The target was a cytoplasmic protein from Oscillospiraceae. Its binding site, a surface built mostly from helices and loops, was paired with a helical minibinder of 82 residues.

Target sequence: MVDGKDISKNDLTSTLLETKPKNSPNPQKWLDKQGKISIDKQGVWSYTNDKGQTVKYPDGYPDFKGAGLVRQEVDIGKFKDYITDFKKADALAPNGPRNAVKNTWHHSQDGHTLQEVNKVIHKEFTHRGGMALKVMK

Starting binder: QQYMRDFERLIREFFKDGSVDIRDIISGVEAAMVDLGETRFLRSLLRILKKLASGKMSKKTAERKFNAAVKQARRDLAAANQ

Predicted structure:
């Protein structure tokens, strides 16, 4: 098994795609826009955009913090709704309210943490977040 | 679903007395579209709210289109439960 190998379009077999994190970016489209994909020894997928930013999807969710893309994070307790949660996070955040022009609050899959990430990054590295887990139950 | 009811409540408060900042609602819809996926309801909300906030749509027209979007979302939910 080749650790850290860049994935080509010809590598996108049905067997490989069975290991793809659900709701992560479409591999074909990602490669078409000059992105890169690699898979490590533990089977963790990583997506690198054309600006060289890499986000890993351990356990199927984006690790924005491990990618160095989180300005700050805050534990707000049980998620309620986007507006209430954003206001609470802004009030409690250690570095002050989010930069609402450039950034957003990402609802972490842990169900109680919001992470401030760039809006473009948040959208580009597709996923389902902690609010999706709450509302799907 | 609950996210739809939460946005419906907040947007109706905006139309009633304007106390909720429309830009906060837009930010929440944008985050929801990433976090939950781009549903027809969320796409409709974002379009209406952005046009209202930029002055390209009157408040009266925006409320009418919002009511239509809620009706469509309820039909979509009912169809999914068949």
């Amino acid at each position: 098994m080749v650790d850290g190998k860049d994935i080509s379009k010809n590598d996108l077999t049905s067997t490989l795609l069975e290991t793809k994190p659900k709701n992560s970016p479409n591999p074909q489209k990602w490669l078409d826009k000059q992105g890169k994909i690699s898979i490590d020894k533990q089977g963790v997928w990583s997506y690198t955009n054309d600006k060289g930013q890499t986000v890993k999807y351990p356990d199927g969710y984006p690790d924005f913090k491990g990618a160095g893309l989180v300005r700050q994070e805050v534990d707000i307790g049980k998620f309620k709704d986007y507006i209430t949660d954003f206001k609470k996070a802004d009030a409690l955040a250690p570095n002050g309210p989010r930069n609402a022009v450039k950034n957003t609050w990402h609802h972490s899959q842990d169900g109680h943490t919001l992470q401030e990430v760039n809006k473009v990054i948040h959208k580009e590295f597709t996923h389902r977040g902690g609010m999706a887990l709450k509302v799907m139950k | 679903q609950q996210y739809m009811r939460d946005f419906e409540r907040l947007i109706r408060e905006f139309f009633k007395d304007g106390s909720v900042d429309i830009r906060d609602i837009i930010s929440g819809v944008e985050a929801a579209m990433v976090d939950l996926g781009e549903t027809r309801f969320l796409r409709s909300l974002l379009r209406i709210l952005k046009k209202l906030a930029s002055g390209k749509m009157s408040k009266k027209t925006a409320e009418r289109k919002f009511n239509a979007a809620v009706k469509q979302a309820r039909r979509d939910l009912a169809a999914a439960n068949q």

All structures here were modeled, and every effect on binding is a prediction drawn from them rather than a measurement.

At the start, binder helix 1 lay against target D81, Y82 and I83, while helix 2 met Y82, F86, H122, K123 and the stretch from R128 to A132. Each mutant was compared with the baseline, meaning the best design up to that point. All mutations were in the binder.

D35T was predicted to impair binding severely. The aspartate, in helix 2, had hydrogen-bonded to target Y82 and to the backbone of G129 and M131. With threonine, the binder could not be placed reliably. A shorter, branched, uncharged side chain probably could not replace the carboxylate in that network.

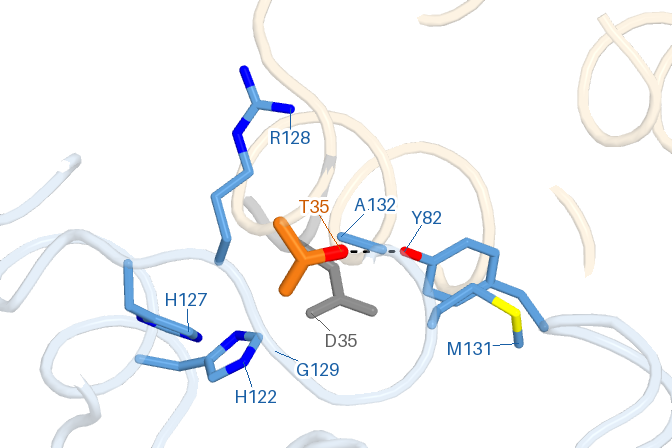
D35T near target Y82, G129 and M131, with the old side chain gray, the new one orange and target residues blue. Dashes in these pictures mark polar contacts in a single prediction; only those that persist from model to model count as bonds in the text.

Predicted binding was reduced by V34S in helix 2. Valine had rested against target H122 and K123, whereas serine reached only H122. Binder D35 and L36 also lost their packing against target Y82, and D35 its backbone-to-backbone hydrogen bond with G129. A new salt bridge from binder E38 to target K123 did not compensate, suggesting that valine's fit helped seat this end of the helix.

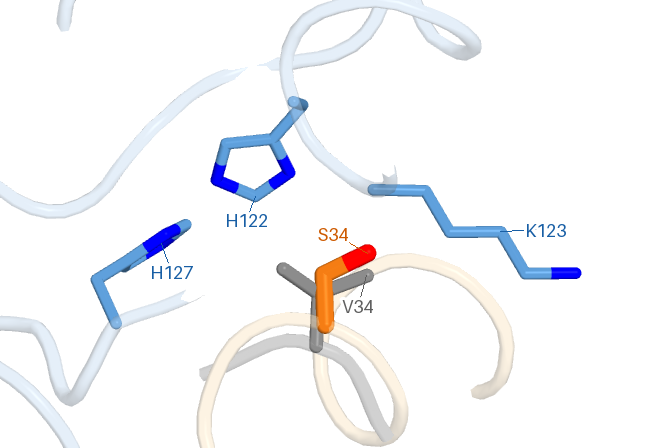
V34S beside target H122, K123 and H127.

E38D was predicted to be neutral and was not kept. This loop glutamate had only grazed target K123, and the shorter aspartate made no lasting contact, so there was apparently little to lose.

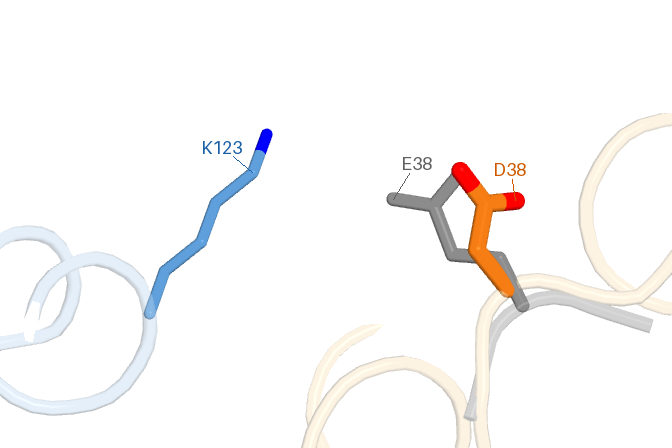
E38D with target K123.

D35H was computed to be highly unfavorable, leaving no dependable binding mode. Histidine can form hydrogen bonds, but its bulky, mostly neutral ring presumably could not reproduce those of aspartate with target Y82, G129 and M131. As with threonine, polarity alone seemed insufficient.

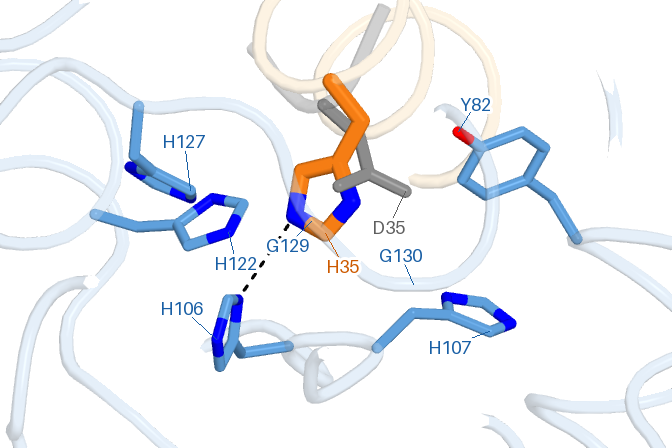
D35H among target Y82, H107, H122 and G129.

With R9K in helix 1, predicted binding was essentially unchanged, and the baseline kept arginine. Its salt bridge to target D81 disappeared, and lysine found no stable partner. A positive charge near D81 may have mattered more than the exact pairing.

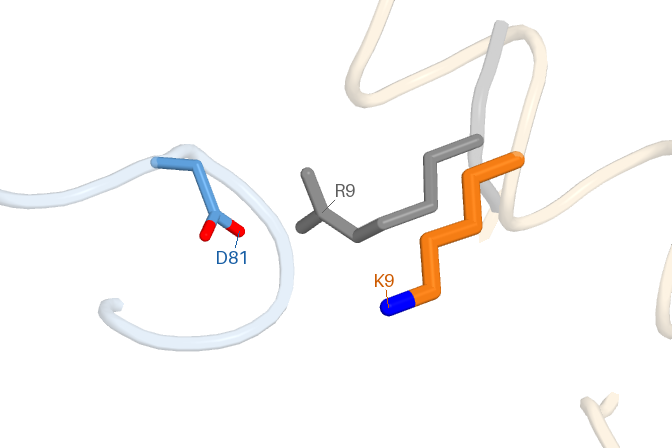
R9K with target D81.

E30K, in helix 2, was predicted to be deleterious. Glutamate had made only glancing contact with target K119, and lysine held no persistent contact. These contacts explained little, although placing a positive charge near K119 could have turned weak attraction into repulsion.

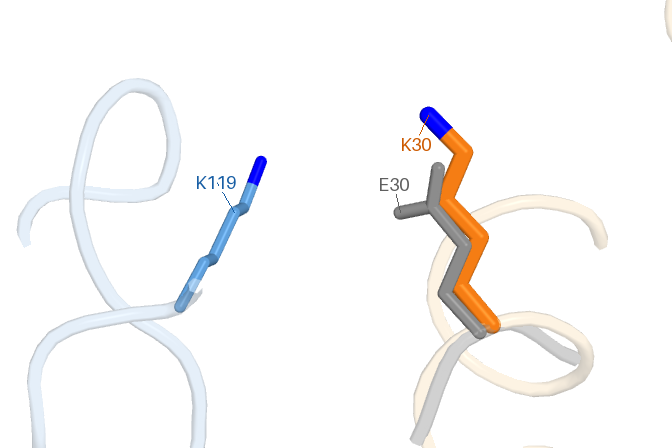
E30K with target K119.

The combination of A31H, V34I and G37I was predicted to impair binding greatly. In helix 2, A31 had sat against target Y82 and F86, and V34 against H122 and K123, while G37 in the following loop had brushed R128. The mutant had no convincing placement. Crowding by larger side chains was plausible, but no single mutation could be blamed.

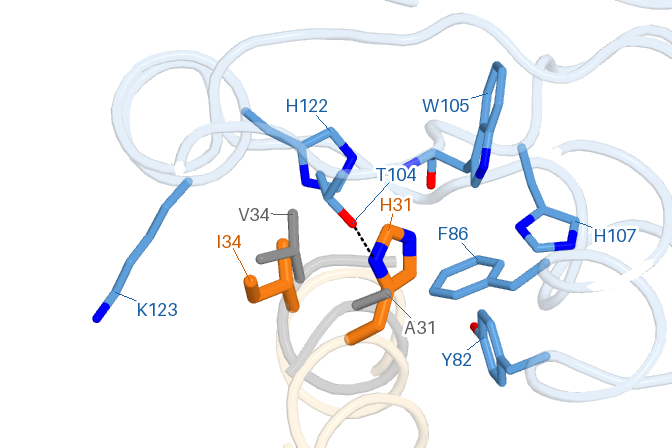
A31H and V34I near target Y82, F86, H122 and K123.

Together, A31R, V34A and D35E were computed to be strongly unfavorable, and the complex became uncertain. They put a long, charged side chain by target Y82 and F86, trimmed the group facing H122 and K123, and lengthened the acid that had bonded to Y82, G129 and M131. Any of these could have contributed.

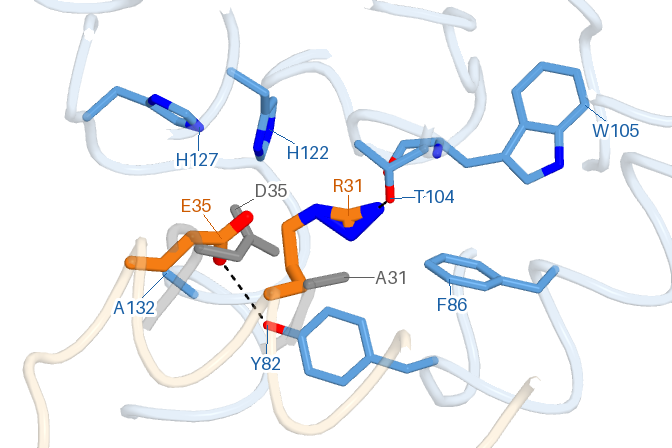
D35E and A31R near target Y82, F86 and H122.

Predicted binding was sharply reduced by V34L. Where valine had fitted against target H122 and K123, leucine left the binder without a trustworthy position. Both are hydrophobic, so leucine's greater reach and different branching were the likely cause.

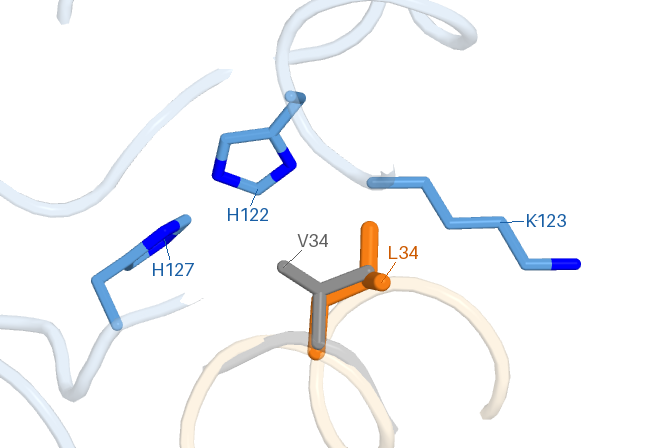
V34L beside target H122, K123 and H127.

V34I alone was predicted to impair binding, though less than leucine had. Isoleucine retained the packing against target H122 and K123, so the contacts did not explain the loss. Taken with serine and leucine, it suggested a space closely matched to valine's size and shape.

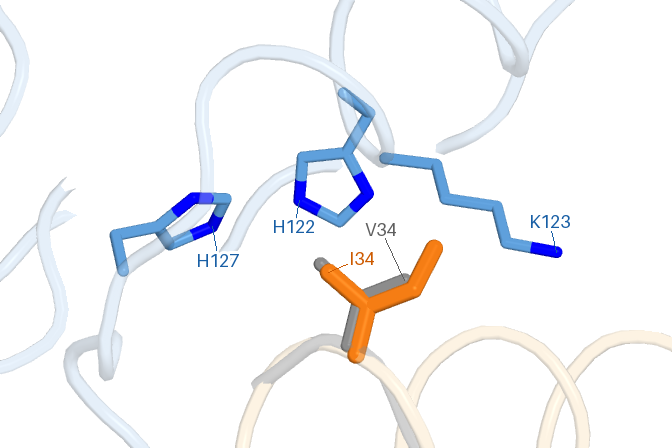
V34I beside target H122, K123 and H127.

M4E, in helix 1, was predicted to be neutral. Neither methionine nor glutamate engaged the target consistently, and the starting design remained the baseline.

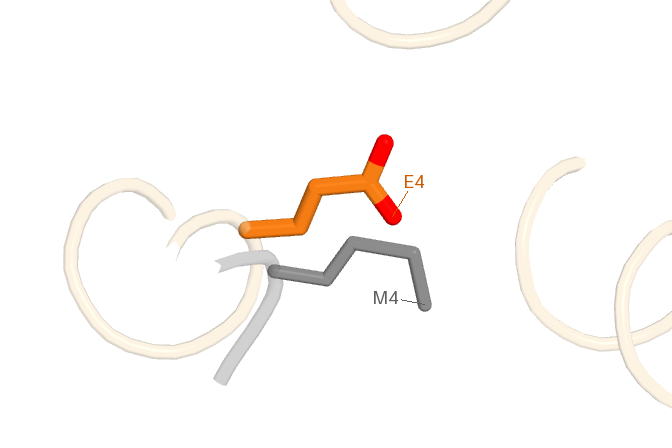
M4E, with no target residue close enough to draw.

A mutant carrying D24E, D35I and L36Y, all in helix 2, was predicted to be highly deleterious. D24 had only skimmed target I83 and K87, but L36 had packed against Y82, M131 and A132, with its backbone hydrogen-bonded to R128. No reliable complex emerged. Losing the D35 carboxylate was a reasonable suspect given the earlier mutants, although its share could not be separated.

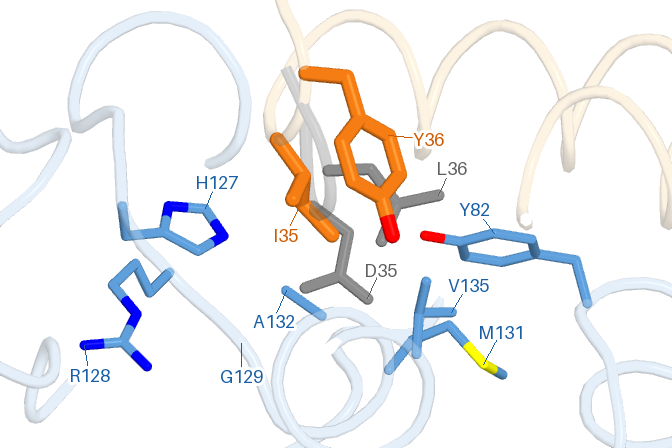
D35I and L36Y near target Y82, R128, G129, M131 and A132.

D24Y was predicted to improve binding and became the baseline. In place of aspartate's marginal contacts, tyrosine lay against target F86, K87 and D90 and hydrogen-bonded to D90. Its ring probably supplied a broad packing surface while its hydroxyl reached the acid. Elsewhere, binder F7 gained packing with target I83, S27 a hydrogen bond to target R98, and E38 a salt bridge to target K123. Binder D35 lost its backbone-to-backbone bond with target G129, and L36 its contact with M131.

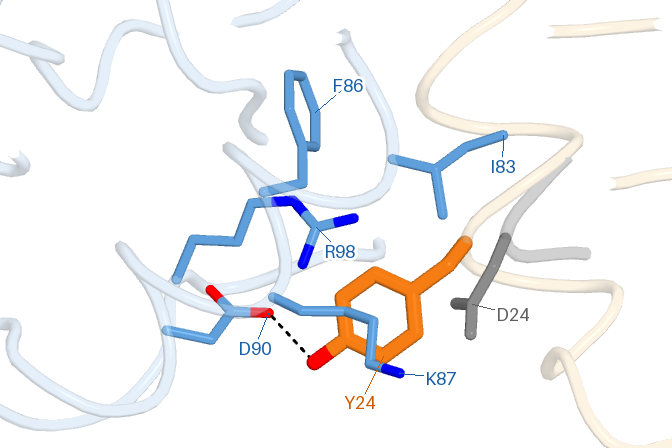
D24Y near target I83, F86, K87, D90 and R98.

R9E was computed to be very unfavorable and was discarded. The salt bridge to target D81 vanished, and glutamate formed no stable contact in its place. Binder D6 also no longer sat close to the like charge of D81, but any relief was evidently outweighed. Since lysine had been tolerated without the bridge, repulsion from the reversed charge was the likelier explanation.

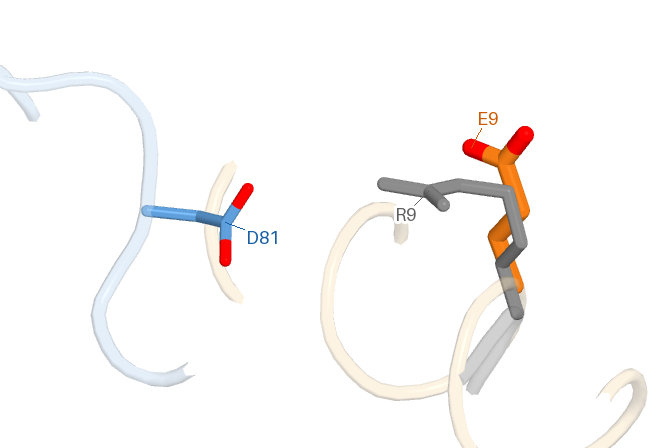
R9E with target D81.

Predicted binding was improved by L10N in helix 1, which joined D24Y in the baseline. Asparagine touched target I83 just as leucine had, while binder D35 lost its packing against target Y82. The contacts offered no clear reason for the gain, though a smaller, polar side chain may have suited the neighborhood of target D81.

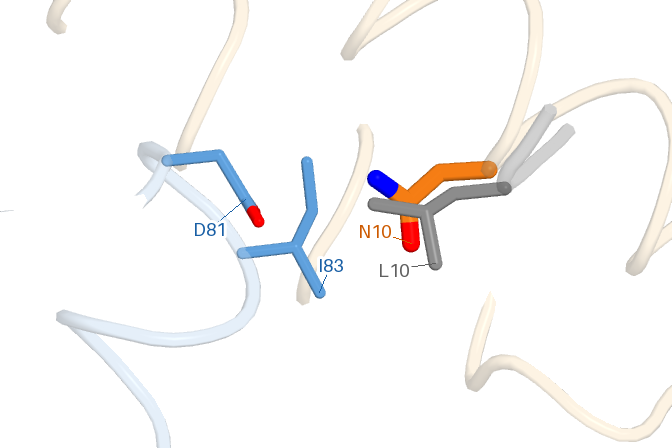
L10N beside target D81 and I83.

The combination of M4E, S27D and L49F was predicted to be beneficial and was retained. In helix 2, serine had contacted target F86 and hydrogen-bonded to R98. Aspartate packed against both and formed salt bridges with R98 and K119, complementing a positive patch. Neither position 4 nor position 49, in helix 3, held a target contact before or after. S27D thus made the visible change at the interface, but it was never tested alone, so the gain belonged to the set.

In the same mutant, binder N10 gained a hydrogen bond to target D81, and binder I25 met target I83. On the other side of the balance, binder R23 came near the like charge of target K119, and binder E30 and E38 lost salt bridges to K119 and K123, respectively.

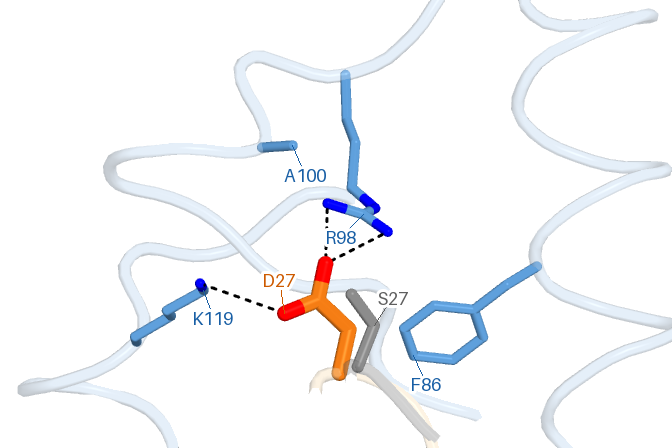
S27D near target F86, R98, A100 and K119.

The best design overall carried M4E, L10N, D24Y, S27D and L49F. Its interface was modeled with confidence, and its predicted binding was greatly improved over the start.

Final binder: QQYERDFERNIREFFKDGSVDIRYIIDGVEAAMVDLGETRFLRSLLRIFKKLASGKMSKKTAERKFNAAVKQARRDLAAANQ

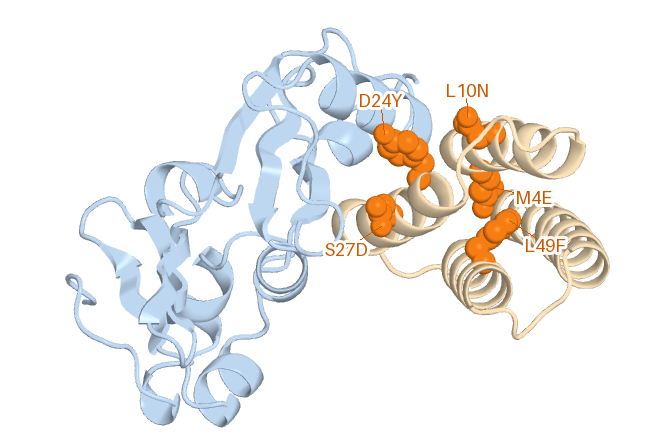
The whole final complex, with the target pale blue, the binder pale orange and side chains that differ from the start as orange spheres.

For this target, the predictions favored an interface carried mainly by binder helix 2. They called for aspartate at 35 to bond with target Y82 and the backbone of G129 and M131, valine at 34 against H122 and K123, and tyrosine at 24 along F86, K87 and D90. With evidence only from combined mutations, they also supported aspartate at 27 facing target R98 and K119, a small alanine at 31 against Y82 and F86, and leucine at 36 against Y82 and A132. In helix 1, they favored a positive residue at 9 and asparagine at 10, near target D81 and I83. They argued against replacing binder D35, making V34 larger or smaller, or putting an acid at 9 or a lysine at 30, where each would face a target charge of the same sign.